Student: The target is a DUF4911 domain-containing protein from Caldilineaceae, and the binder is an antibody Fv.

Target: MSQGLNCRILVKQHLSDRWAEWFGGLHVQNLPTGEALLFGTVPDHAALYGVLTHMRDLDVQILSVDAIPVDLPEPHADLPAATAGR

Starting binder: VH: EVQLVESGGGLVQPGGSLRLSCAASGYSIRDYIMNWVRQAPGKGLEWVGMIVPALGQTRYNQKFKDRFTISVDKSKNTLYLQMNSLRAEDTAVYYCAREDDSLSIDTRFYWGQGTLVTVSS VL: DIQMTQSPSSLSASVGDRVTITCRASKTIKSYLAWYQQKPGKAPKLLIYSASSLESGVPSRFSGSGSGTDFTLTISSLQPEDFATYYCQQDYSDPLTFGQGTKVEIK

What is the site like?

Tutor: It combines helices and loops, with hydrophobic W19, W22 and L58 among charged D17, R18, E21, D57 and D59. Binder residues carry VH or VL, unlabelled ones are the target's, and numbering is sequential along each chain. All structures and binding effects here are computed predictions, not measurements.

Student: In the first round, is VH L103→F favourable or unfavourable for binding?

Tutor: Unfavourable, by prediction. The leucine, in CDR-H3, rests against W19, W22 and L58 and shares a backbone hydrogen bond with S16. Phenylalanine may be too bulky there, but no reliable structure emerges to show it.

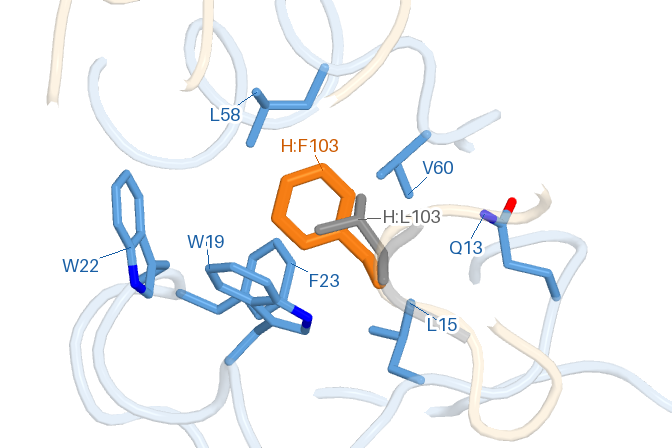
VH L103→F near W19, W22 and L58, with the old side chain gray, the new orange and target residues blue. Only one of the repeated predictions is pictured each time, with dashes for its possible hydrogen bonds; some don't hold up in repeat predictions, and the text doesn't count them.

Student: Is VH M50→W with VL D91→S beneficial, detrimental or neutral?

Tutor: Detrimental, as modelled. The methionine lies against W19 and W22, while the aspartate only grazes S16 and R18. Tryptophan might crowd the target's rings, though the variant's placement is uncertain.

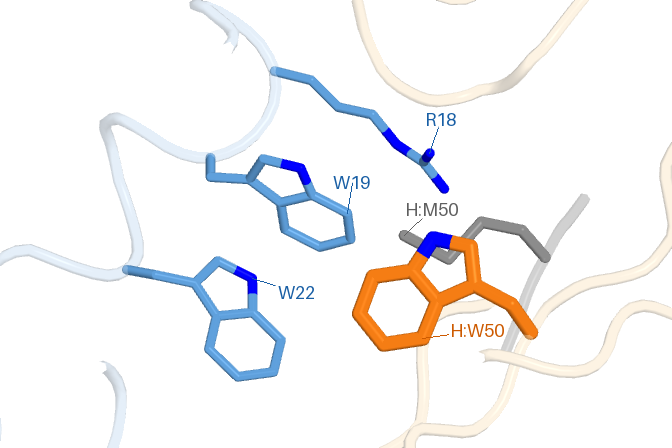
VH M50→W beside R18, W19 and W22.

Student: True or false: with VH V52→N, VL K30→Q and VL D94→Y, binding is less tight than with the parent sequence, our best so far.

Tutor: True, it is predicted to bind less tightly. The valine touches W22, and the lysine and aspartate form salt bridges with D17 and R18. The new contacts are unclear, but uncharged replacements cannot keep those bridges.

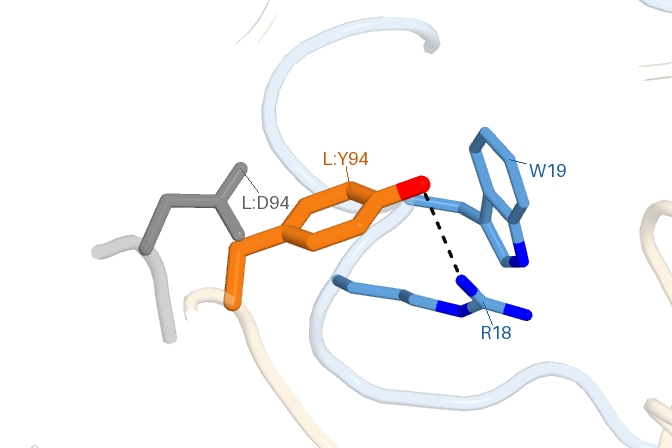
VL D94→Y beside R18 and W19.

Student: Does VH L103→Y with VL S53→R reduce affinity?

Tutor: Yes, predicted affinity falls. Tyrosine keeps the contacts with S16, W19 and L58 but loses W22, and hydrogen bonds from VH Q57 and VH R59 disappear. Neither residue at VL 53 engages the target steadily, so I suspect the ring fits poorly.

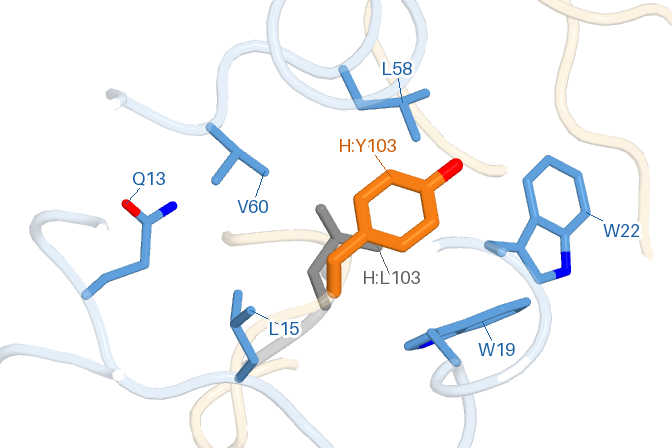
VH L103→Y among W19, W22 and L58.

Student: Might VH L55→Q with VL Y92→S be expected to bind more poorly?

Tutor: Yes, poorer binding is expected. The CDR-H2 leucine spans W22, H54, D57 and L58, whereas glutamine reaches only D57. Serine gains a backbone hydrogen bond with R18 but gives up tyrosine's contact with D17. The lost packing may outweigh that gain.

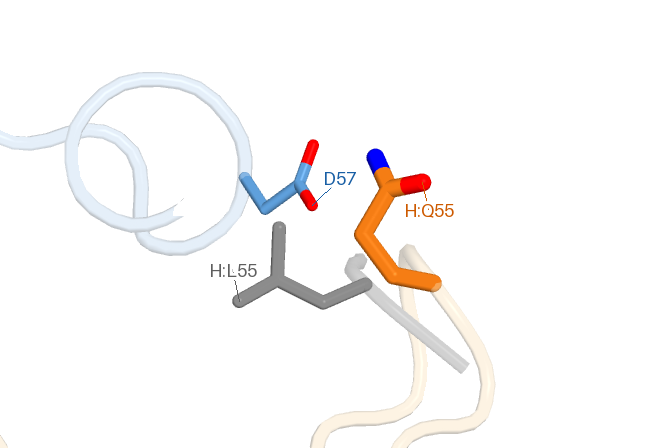
VH L55→Q beside D57, with the old binder overlaid on the new pose.

Student: Is VH A54→K with VL D94→W favourable or unfavourable?

Tutor: Favourable in the prediction, and both substitutions enter the parent sequence. Alanine hardly reaches the target, whereas the long, positive lysine forms a salt bridge with D59. In CDR-L3, tryptophan trades a salt bridge with R18 for packing against R18 and W19. Either change could be responsible.

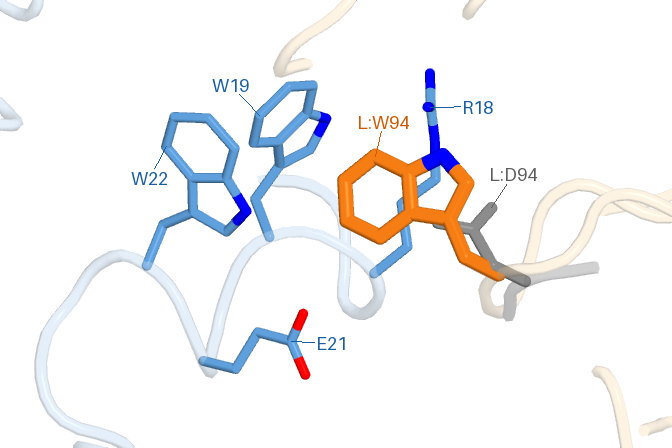
VL D94→W near R18, W19, E21 and W22.

Student: Choose a label for VH S104→K with VL L96→T: beneficial, detrimental or neutral.

Tutor: Detrimental, as computed. Serine skims H14 and S16, while lysine leans on Q13; threonine loses leucine's faint contact with R18. VL D91 even gains a salt bridge with R18, so the contacts don't readily explain the decline.

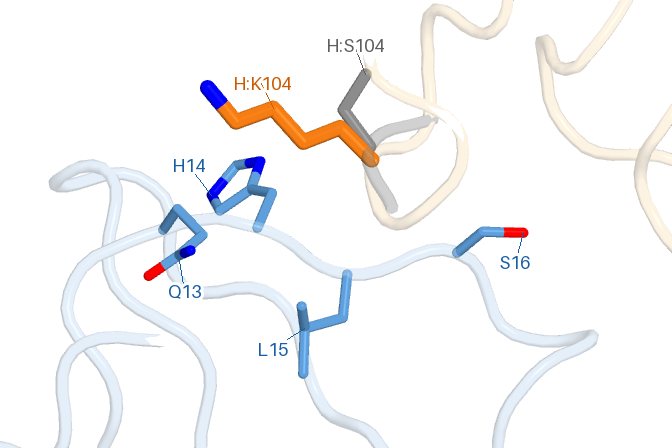
VH S104→K near Q13, H14, L15 and S16.

Student: True or false: the VL W94→N variant binds less tightly than the parent sequence.

Tutor: False; it is predicted to bind more tightly, and asparagine is kept. A hydrogen bond to R18 replaces the packing against R18 and W19. VH L55 regains W22 and H54, and VH Q57 recovers its hydrogen bond to W22, all lost when the tryptophan and VH K54 arrived. The smaller side chain may let CDR-H2 settle back.

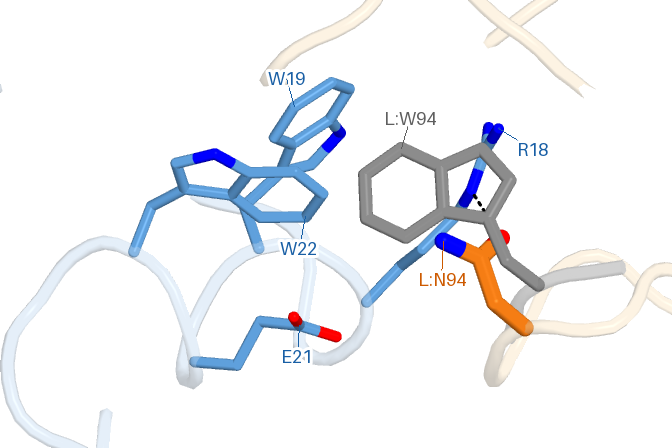
VL W94→N near R18, W19, E21 and W22.

Student: Do VH Q57→E, VH T58→A and VL N94→D together reduce affinity?

Tutor: Yes, they reduce modelled affinity. Glutamine's hydrogen bonds to W22 and H54 give way to simple packing against W22, and VH 58 has no steady contact either way. Aspartate restores the salt bridge with R18, but VH S102 loses its backbone hydrogen bond to W19. Perhaps the bridge cannot repay those lost bonds.

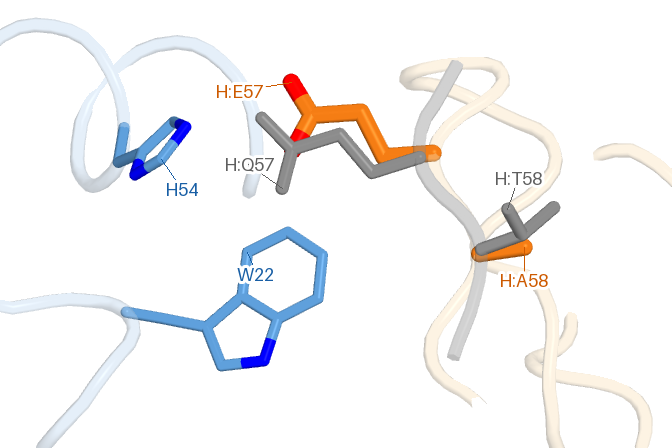
VH Q57→E and VH T58→A, shown with W22 and H54.

Student: Might VH L103→V with VH I105→V bind more poorly?

Tutor: Yes, far poorer binding is expected. VH V103 still touches W19 and L58 and adds V60, but loses the backbone bond with S16. VH V105 sits more snugly on H14, L15 and S16 than isoleucine does. VH S102 also loses its bond to W19, suggesting that CDR-H3's backbone anchoring matters more than extra packing.

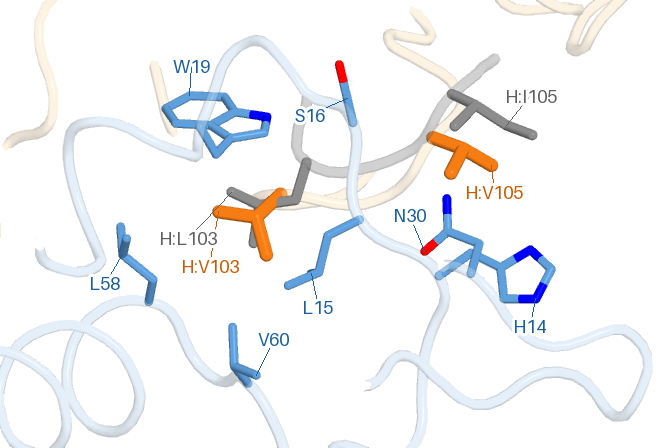
VH L103→V and VH I105→V near H14, S16, W19 and L58.

Student: Are VH I33→V, VH L55→R and VH Q57→E together favourable or unfavourable?

Tutor: Favourable, by prediction, and all three join the parent sequence. Valine keeps isoleucine's contact with W19. Arginine gives up leucine's broad packing to lie along T53 and D57, forming a salt bridge with D57 despite nearby R56. Glutamate touches W22 and H54 and keeps the hydrogen bond to H54, though it sits near negative D57. It also appears in an earlier losing combination, so its value may depend on neighbours such as the arginine; no substitution is isolated here.

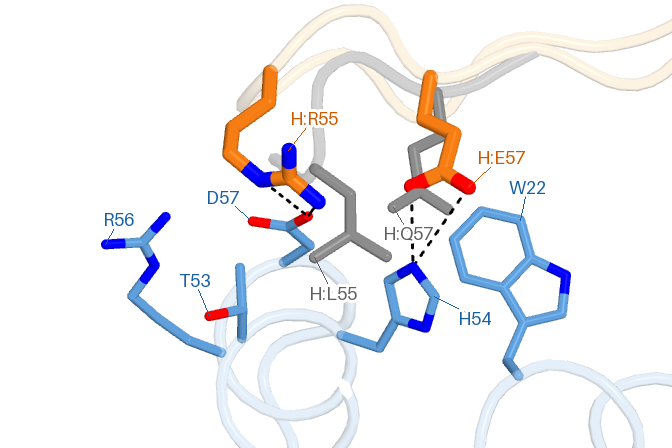
VH L55→R and VH Q57→E near W22, T53, H54, R56 and D57, with the old binder overlaid on the new pose.

Student: Is VH T107→F beneficial, detrimental or neutral?

Tutor: About neutral in the prediction, so the parent sequence stays. Threonine has no steady contact and phenylalanine merely brushes R18, probably too lightly to matter.

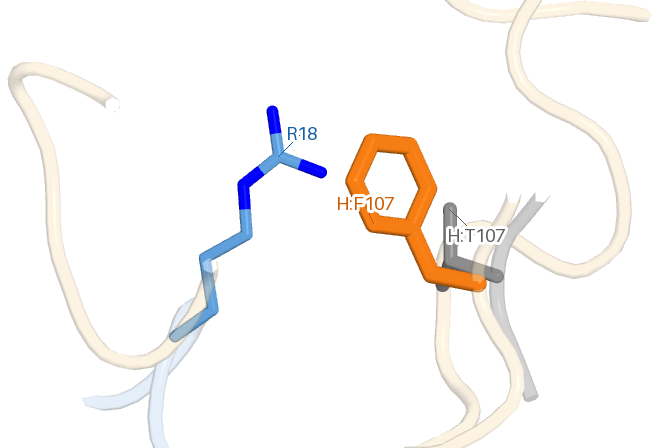
VH T107→F, shown with R18.

Student: True or false: combining VH R59→I, VL Y32→G and VL S93→G makes binding less tight.

Tutor: True, predicted binding is much weaker. Isoleucine touches W19 and W22 but cannot replace arginine's salt bridge with E21. Removing the CDR-L1 tyrosine erases packing against S16 and D17, along with hydrogen bonds to D17's backbone and side chain. VL 93 stays marginal. Both sets of lost polar contacts are plausible causes.

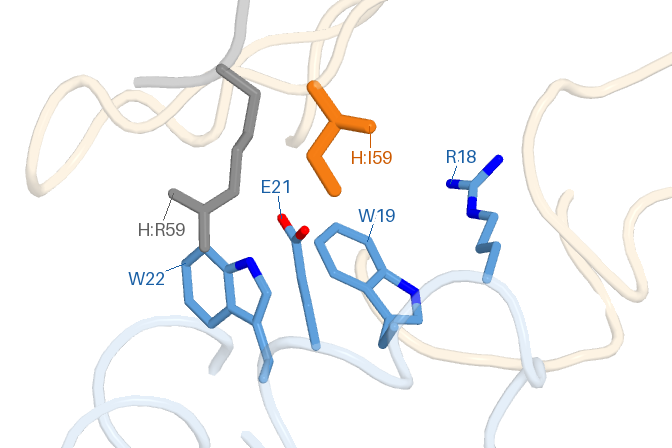
VH R59→I near R18, W19, E21 and W22.

Student: Do VH D31→P, VL Y32→D and VL Y92→N reduce affinity?

Tutor: Yes, computed affinity drops sharply. Proline removes a negative charge near D59, but both tyrosines' contacts with D17 vanish. Asparagine keeps only the backbone bond with R18, and the new aspartate scarcely reaches S16. Again a large loss accompanies the removal of VL Y32, though other substitutions come with it.

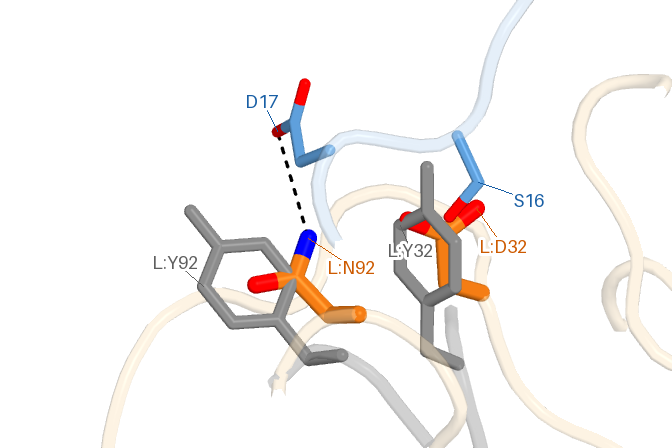
VL Y92→N and VL Y32→D beside S16 and D17.

Student: Might a variant with VH D31→N, VH L103→S and VL Y92→F bind more poorly?

Tutor: Yes, poorer binding is expected. In this parent sequence the leucine touches Q13, L15, W19, L58 and V60 and bonds with S16; small, polar serine retains only Q13. That is the likeliest cause, since phenylalanine preserves tyrosine's contacts and asparagine removes a like charge near D59.

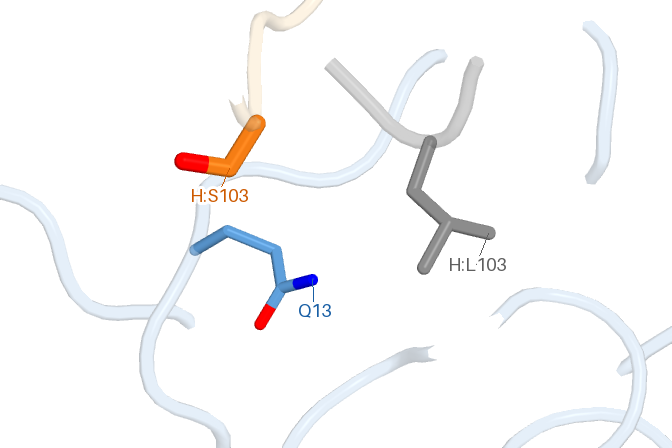
VH L103→S beside Q13, with the old binder overlaid on the new pose.

Student: Are VL D91→S, VL Y92→L and VL L96→F favourable or unfavourable?

Tutor: Neither; they look neutral in the prediction and are not kept. VL 91 still grazes S16 and R18, VL 92 keeps its D17 packing and backbone bond with R18, and VL 96 still rests on R18. These positions seem tolerant when their contacts survive.

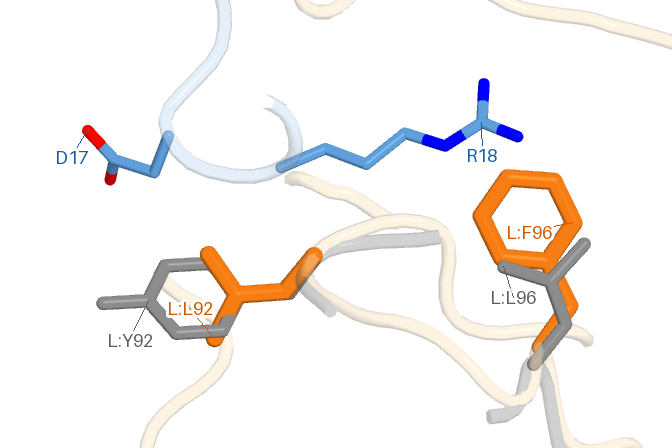
VL Y92→L and VL L96→F beside D17 and R18.

Student: Which label fits VH E57→F with VL K30→R: beneficial, detrimental or neutral?

Tutor: Strongly detrimental, as modelled. Phenylalanine touches W22 and L58 but loses glutamate's hydrogen bond to H54, and VH V52 comes away from W22 and D57. Arginine keeps lysine's salt bridge with D17, though not its packing. The ring may be unsettling CDR-H2, but the two effects aren't separated.

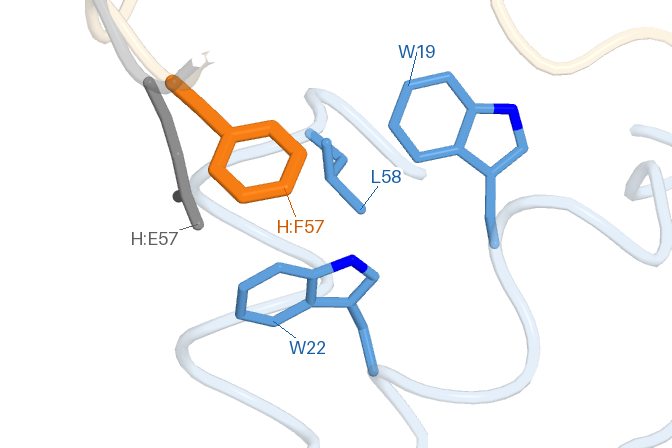
VH E57→F near W19, W22 and L58, with the old binder overlaid on the new pose.

Student: Which design is best overall?

Tutor: The one carrying VH I33→V, VH A54→K, VH L55→R, VH Q57→E and VL D94→N. It is predicted to bind far better than the starting design, with a confidently modelled interface.

Its sequence: VH: EVQLVESGGGLVQPGGSLRLSCAASGYSIRDYVMNWVRQAPGKGLEWVGMIVPKRGETRYNQKFKDRFTISVDKSKNTLYLQMNSLRAEDTAVYYCAREDDSLSIDTRFYWGQGTLVTVSS VL: DIQMTQSPSSLSASVGDRVTITCRASKTIKSYLAWYQQKPGKAPKLLIYSASSLESGVPSRFSGSGSGTDFTLTISSLQPEDFATYYCQQDYSNPLTFGQGTKVEIK

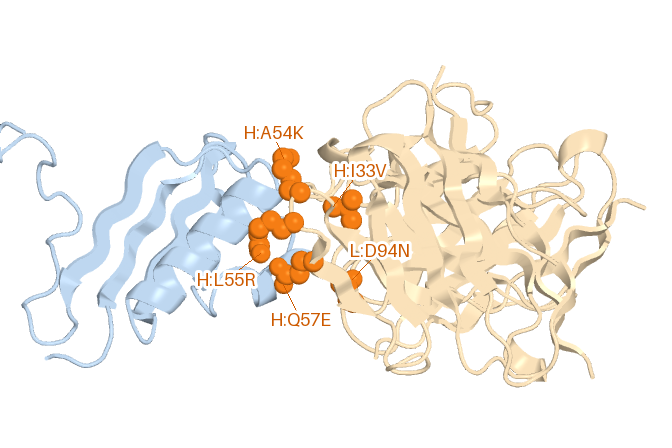
The whole final complex, with the target pale blue, the binder pale orange and side chains that differ from the start as orange spheres.

Student: So what does this target want from a binder?

Tutor: The predictions favour a hydrophobic centre with well-matched polar edges. Leucine at VH 103 fits against W19 and L58 while its backbone bonds with S16. VH V33, VH M50 and VH V52 add nonpolar cover for W19, the latter two also for W22.

At the edges, they favour positive side chains facing the target's acids: VH K54 with D59, VH R55 with D57, VH R59 with E21 and VL K30 with D17. VL Y32 offers D17 both a ring and hydrogen bonds, and VH 57 seems to need a hydrogen-bonding partner for H54. R18 pairs with acidic VH E99 and with VL 94, where compact, polar asparagine beats tryptophan.

They argue against aromatic or smaller residues at VH 103, added rings at VH 50 or VH 57, and stripping away the contacts with D17 or E21. Most of these preferences are inferred from grouped substitutions, so they may depend on the neighbouring residues.